The target is a YraN family protein from Anaerotignum: MKNLRPQEGDTTTDKGGRGETLAAKQMQKMGYEILERNFHALRGEIDIIAKKENTIVFTEVKYRKNETMGTPAEAVDSRKQQNIIRAAKAYIAQECLMEMGYDFRFDVAEVLTSEEKTYFRYTEDAFRLSE

The starting design is a 68-residue minibinder: MKLTEKQQELLLKYAEEGNYKALLEEIDEILEERPDYEVVEYHFFFDNKDDDGDLIFFYPTFRKKRKQ

Predicted complex (target, then binder):
């Protein structure tokens, strides 16, 4: 049951942005420094780019409402993974990061919300470059 | 992999305190004892979603590290 007052203006379209904002805030509490949000390059996009210690992470954010908490998230499909990888390579080149000794990782953050509760699931190393 | 009762109690305590640094340090200590494992997921449950809602429960999951 929702406790919020929906329809006070254009609240429904902002929920996807709120999910990404919640994920970024939670990542900061986890010790990440947010470097970029909504990065687009080479027909790919990355929701959040962040750094913790010597690791740069490229994080896909999934926002879902009114789902049972604990339900397994769907995996990022192979085509989406390739689009994210392509954008990550562009970011690495754009910021000249290749020779700075960073590790790179691809993560997934999932936000499930209801009126009373929020569930946040953060998956490290959800997929990797092809080996 | 199973957490000990002490580890579970510490994670619950730190979660109820909202002490992220202590939570993450405890995870690091667990992994130092089990170096063949890595974190898969962090799970956070909040009572209120909008602002800094109260963290009410937290648990990690682990898997065996992949070679190289």
């Amino acid at each position: 049951m929702k406790n919020l007052r929906p329809q006070e203006g254009d609240t429904t379209t902002d929920k996807g942005g709120r999910g990404e904002t919640l994920a970024a805030k939670q990542m900061q509490k986890m010790g990440y420094e947010i470097l970029e949000r909504n990065f687009h390059a080479l027909r790919g996009e990355i929701d959040i780019i962040a750094k913790k210690e010597n690791t740069i992470v490229f994080t896909e954010v999934k926002y879902r409402k009114n789902e049972t908490m604990g339900t397994p998230a769907e995996a990022v499909d192979s085509r989406k993974q390739q689009n994210i990888i392509r954008a990550a390579k562009a970011y690495i080149a754009q910021e000249c990061l290749m020779e700075m000794g960073y590790d790179f990782r691809f993560d997934v953050a999932e936000v499930l919300t209801s009126e009373e509760k929020t569930y946040f699931r953060y998956t490290e190393d959800a997929f990797r470059l092809s080996e | 992999m199973k957490l000990t009762e002490k580890q579970q109690e510490l994670l619950l305590k730190y979660a109820e305190e909202g002490n992220y640094k202590a939570l993450l340090e405890e995870i690091d200590e667990i992994l130092e004892e089990r170096p063949d494992y890595e974190v898969v997921e962090y799970h956070f449950f909040f009572d209120n979603k909008d602002d800094d809602g109260d963290l009410i429960f937290f648990y990690p999951t682990f898997r065996k590290k992949r070679k190289q």

At the site, the binder's first strand pairs with a target strand: binder Val40, Tyr42, Phe44 and Phe46 form backbone hydrogen bonds with target Glu124, Tyr122, Phe120 and Thr118, respectively. Alongside, the binder's second helix meets a target helix bearing Gln26, Lys29 and Met30.

All structures and binding outcomes here are computed, not measured. Each candidate makes substitutions in the template, the best binder so far.

Q: How does a candidate with p.Tyr20Phe, p.Glu38Ser and p.Tyr42Gln fare?

A: Predicted binding is much weaker, and no reliable complex emerges. Phe20 lacks the hydroxyl for a hydrogen bond to target Gln26, and Gln42 removes a ring lying against target Met30, Tyr122 and Glu124. These losses may outweigh any relief of repulsion between binder Glu38 and target Asp125.

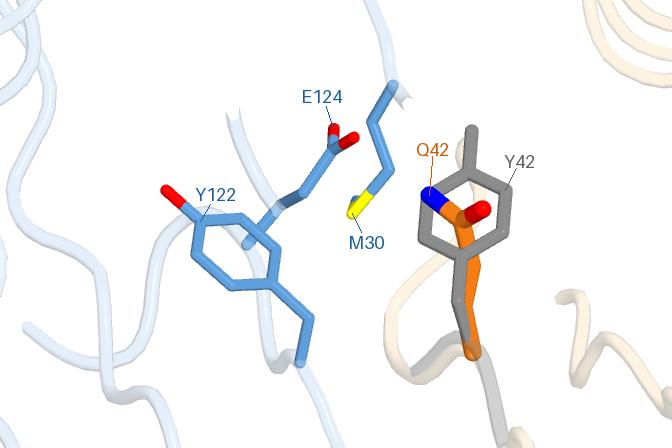
The p.Tyr42Gln substitution, with the old side chain gray, the new one orange, and target Met30, Tyr122 and Glu124 blue. Dashes in these pictures mark polar contacts in a single prediction; the discussion ignores those that don't recur across predictions.

Q: What about p.Tyr20Arg, p.Tyr42Arg and p.Arg63Ala?

A: They are expected to hurt greatly, leaving the binder's placement uncertain. Binder Arg63 only grazes the target in the template, so a likelier cause is replacing both tyrosines with flexible cations near target Lys29 and Met30.

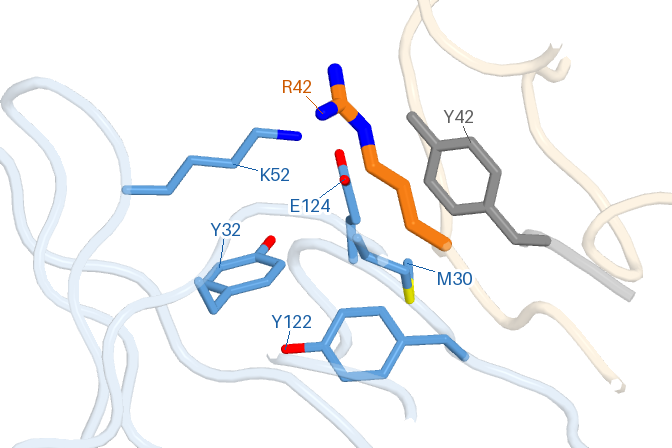
The p.Tyr42Arg substitution, laid onto the template's pose, with target Met30, Tyr122 and Glu124.

Q: What follows from p.Tyr42Trp, p.Phe44Tyr and p.Lys49Ser?

A: This candidate is far inferior by the score and has no dependable pose. Binder Tyr42 and Phe44 both rest on target Met30 in the template, where larger rings may fit poorly. Binder Lys49 has no lasting contact to lose.

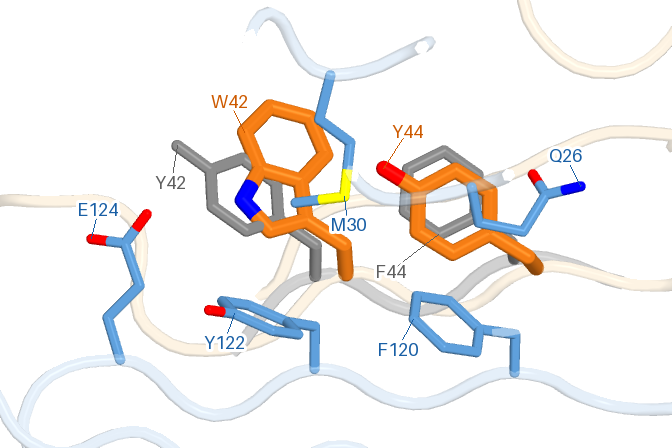
The p.Phe44Tyr and p.Tyr42Trp substitutions beside target Met30, Phe120 and Tyr122.

Q: What do p.Tyr42Gln, p.Phe45Met and p.Phe46Tyr do?

A: Predicted binding is far weaker. Met45 adds contacts with target Met69 and Lys117, and Tyr46 hydrogen-bonds to target Gln26, but Gln42 keeps only its backbone bond. The binder shifts, and its helix loses contact with target Gln26 and Met30, which probably outweighs the gains.

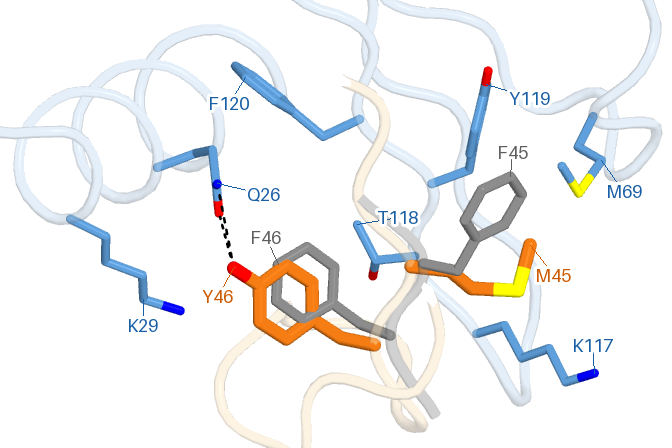
The p.Phe46Tyr and p.Phe45Met substitutions with target Gln26, Met69, Lys117 and Tyr119.

Q: How do p.Tyr42Ile, p.Lys49Asn and p.Arg66Trp compare with the template?

A: They are expected to hurt badly. Ile42 still pairs with the backbone of target Tyr122 but loses the ring's packing, and binder Glu41 loses its hydrogen bond to target Thr123. The new loop residues offer little contact. Strand pairing alone appears insufficient.

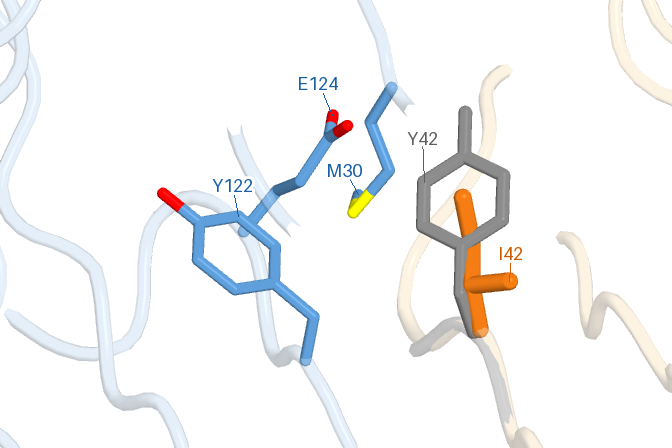
The p.Tyr42Ile substitution near target Met30, Tyr122 and Glu124.

Q: What is the effect of p.Tyr20Phe, p.Phe44Trp and p.Asp52Glu?

A: Predicted binding is weaker. Trp44 preserves the contacts with target Met30 and Phe120, while Glu52 gives up a marginal one with target Lys29. Phe20 stays against that lysine but loses its packing and hydrogen bond with target Gln26, a plausible cost.

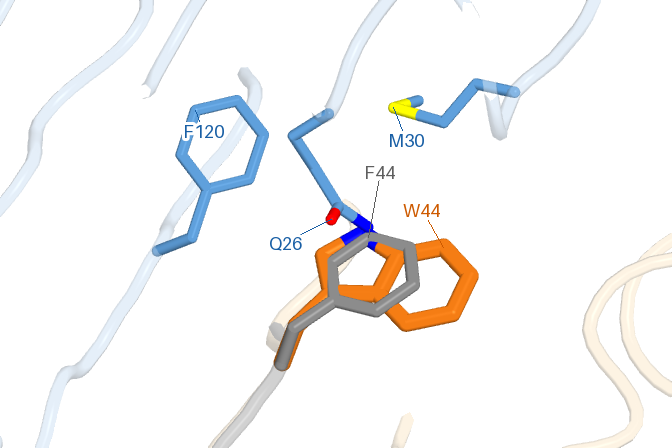
The p.Phe44Trp substitution beside target Gln26, Met30 and Phe120.

Q: And p.Tyr20Arg with p.Glu41Arg and p.Phe44Met?

A: The result is much inferior by the score, with no trustworthy pose. The arginines replace residues touching target Lys29 and Arg121, so repulsion is possible. Met44 also removes an aromatic partner of target Phe120.

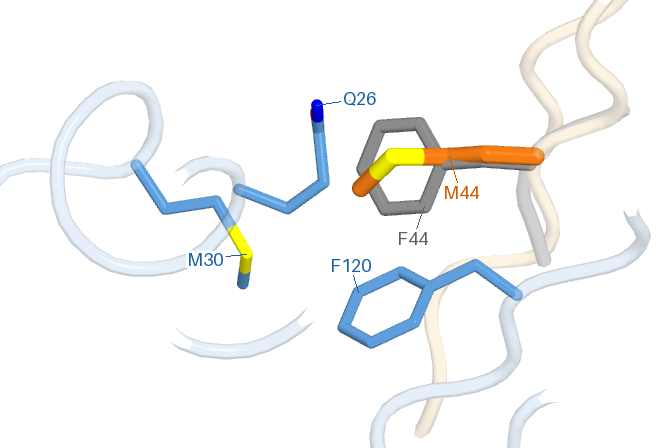
The p.Phe44Met substitution with target Gln26, Met30 and Phe120.

Q: What happens with p.Glu41Gln, p.His43Phe and p.Phe44Leu?

A: Predicted binding is much weaker, and the binder cannot be placed reliably. It gives up a negative charge near target Arg121, a side chain that hydrogen-bonds to target Tyr119, and a ring against target Phe120. Any of these could matter.

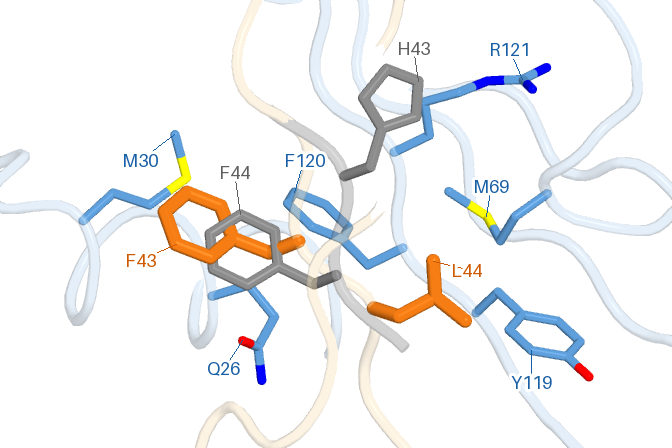
The p.Phe44Leu and p.His43Phe substitutions near target Met30, Tyr119, Phe120 and Arg121.

Q: How does a candidate with p.Leu24Met, p.Tyr42His and p.Gly53Tyr fare?

A: Predicted binding is stronger, and all three substitutions enter the template. Met24 and His42 both keep contact with target Met30, although His42 packs less widely than tyrosine and binder Glu41 loses its hydrogen bond to target Thr123.

Tyr53 reaches target Leu22 and Thr118, where glycine offers no side chain. Nearby, binder Asp47 meets target Lys117, and binder Asn48 bonds to the backbone of target Glu115 and Thr118. A better anchored loop may explain the gain, but no substitution is tested alone.

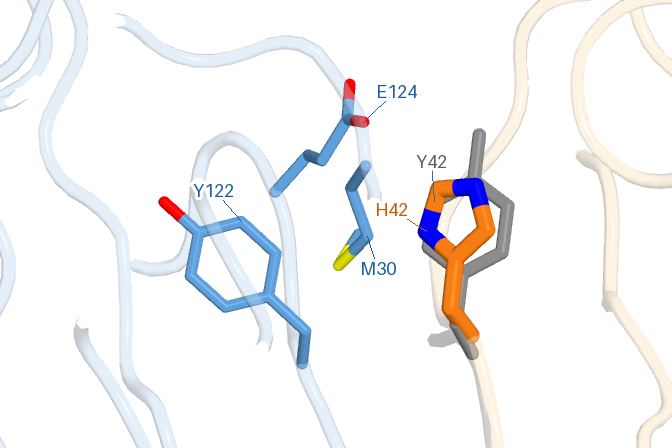
The p.Tyr42His substitution beside target Met30, Tyr122 and Glu124.

Q: On this template, what do p.Tyr20Arg and p.Phe46Leu do?

A: They are expected to hurt greatly, and no convincing pose results. Both replaced rings touch target Gln26, and Arg20 would also bring positive charge near target Lys29. This candidate cannot separate the effects.

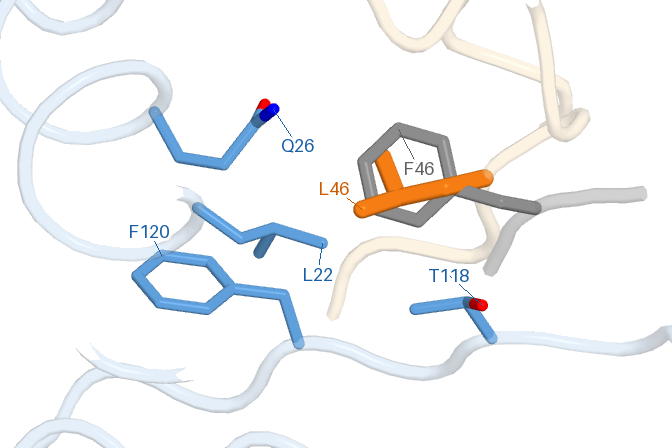
The p.Phe46Leu substitution with target Leu22, Gln26, Thr118 and Phe120.

Q: What about p.Phe44Glu and p.Arg63Asp?

A: Predicted binding is far weaker, with the complex left uncertain. Glu44 would put a charge against nonpolar target Met30 and Phe120. Asp63 would replace a salt bridge to target Asp125 with a like charge.

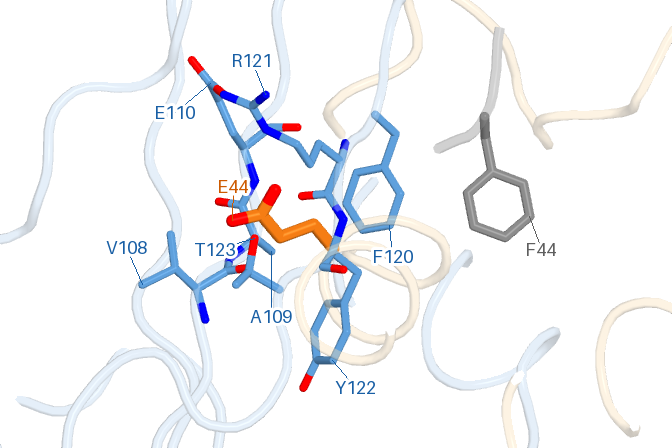
The p.Phe44Glu substitution, laid onto the template's pose, with target Phe120, Arg121 and Tyr122.

Q: What follows from p.Tyr20Val, p.His43Trp and p.Tyr53Asp?

A: The candidate is far inferior by the score and lacks a credible pose. It removes the rings that meet target Gln26, Lys29, Leu22 and Thr118, and tryptophan may be too bulky for histidine's place against target Tyr119 and Arg121.

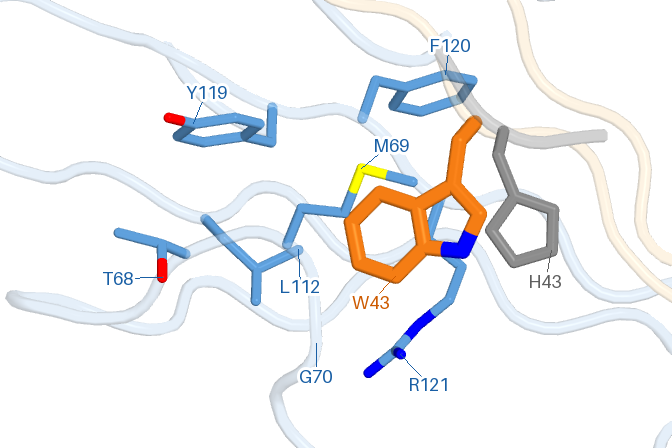
The p.His43Trp substitution near target Met69, Tyr119 and Arg121.

Q: What is the effect of p.Val40Ala and p.Phe46Leu?

A: The pair is expected to help and joins the template. Ala40 keeps the backbone bond to target Glu124, and Leu46 preserves phenylalanine's contacts with target Gln26 and Thr118. Binder Val39 now rests against target Glu124, while binder His42 hydrogen-bonds to that glutamate and touches target Tyr122. Some loop contacts with target Glu115 and Lys117 disappear.

The smaller alanine may let the strand settle more closely. Leucine's acceptance here also points to p.Tyr20Arg as the likelier problem in the earlier pairing with p.Phe46Leu.

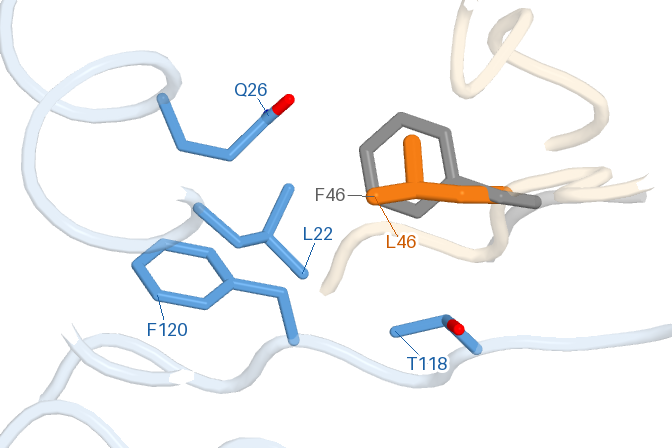
The p.Phe46Leu substitution beside target Leu22, Gln26, Thr118 and Phe120.

Q: How do p.Val39Ile and p.Asp51Lys fare?

A: Predicted binding is much weaker. Ile39 only brushes target Glu124, where valine sits snugly, and binder position 51 has no stable contact before or after. Binder Asp52 even gains a backbone hydrogen bond to target Lys29. The contacts do not explain so large a drop.

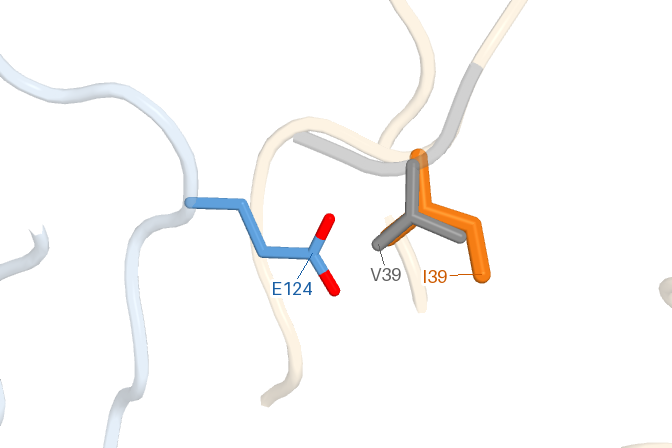
The p.Val39Ile substitution with target Glu124.

Q: What happens with p.His43Asn and p.Leu55Pro?

A: They are expected to hurt. Asn43 retains the contacts with target Tyr119 and Arg121, but despite gains elsewhere, binder Asn48 loses hydrogen bonds to target Lys117 and Thr118. Pro55 makes no steady contact itself, yet lacking a backbone NH, it may disturb the binder's second strand and adjoining loop.

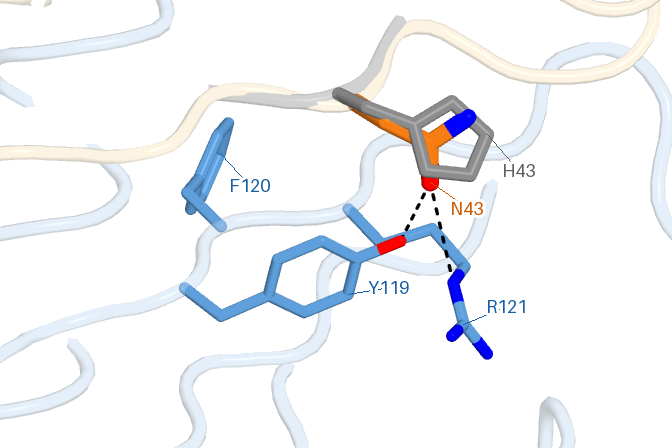
The p.His43Asn substitution near target Tyr119, Phe120 and Arg121.

Q: What do p.Glu41Ser, p.Leu46Ile and p.Asp52Ser do?

A: Predicted binding is about the same, so the template stays. Ser41 still touches target Thr123, Ile46 still meets target Gln26 and Thr118, and Ser52 loses only a faint contact. Binder Lys49 gains packing with target Glu116, perhaps offsetting what binder Phe45 and Tyr53 lose at target Met69 and Thr118.

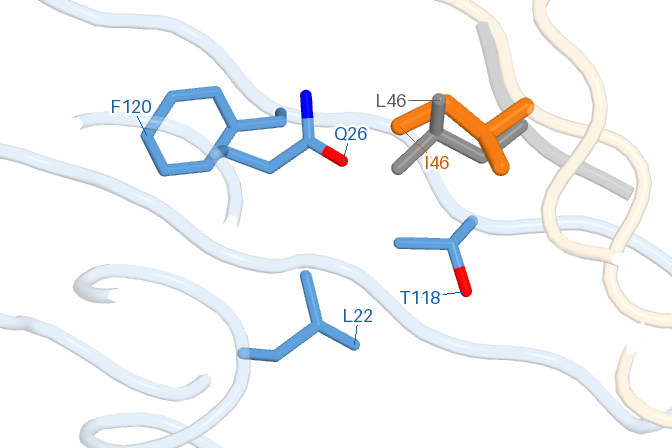
The p.Leu46Ile substitution with target Leu22, Gln26, Thr118 and Phe120.

The best design by the score carries p.Leu24Met, p.Val40Ala, p.Tyr42His, p.Phe46Leu and p.Gly53Tyr: MKLTEKQQELLLKYAEEGNYKALMEEIDEILEERPDYEVAEHHFFLDNKDDDYDLIFFYPTFRKKRKQ

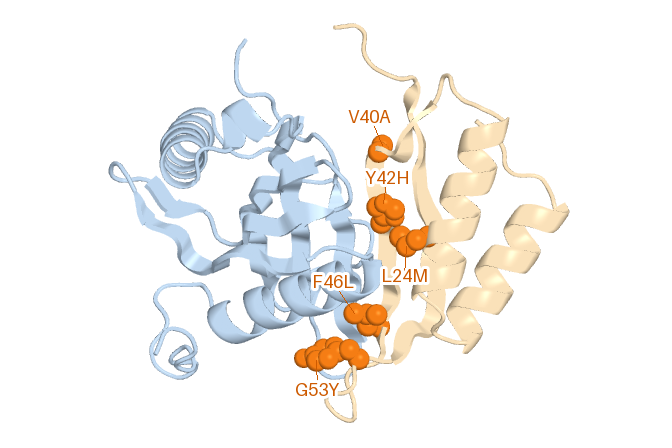
The final complex, with the target pale blue, the binder pale orange and side chains that differ from the start as orange spheres.

The predictions favor a binder strand paired to the target through positions 40, 42, 44 and 46. Along it, they prefer a small residue at 40, a modest ring such as histidine at 42, and phenylalanine at 44 against target Met30 and Phe120. Leucine or isoleucine serves at 46. Around this core, they favor binder Tyr20 and His43 hydrogen-bonding to target Gln26 and Tyr119, a nonpolar residue at binder 24 against target Met30, binder Arg63 opposite target Asp125, and a loop anchored by binder Asn48 and Tyr53.

They argue against charge at binder positions 20, 42 and 44, losing the ring at 42, and proline in the second strand. Because every candidate combines substitutions, these preferences remain inferences.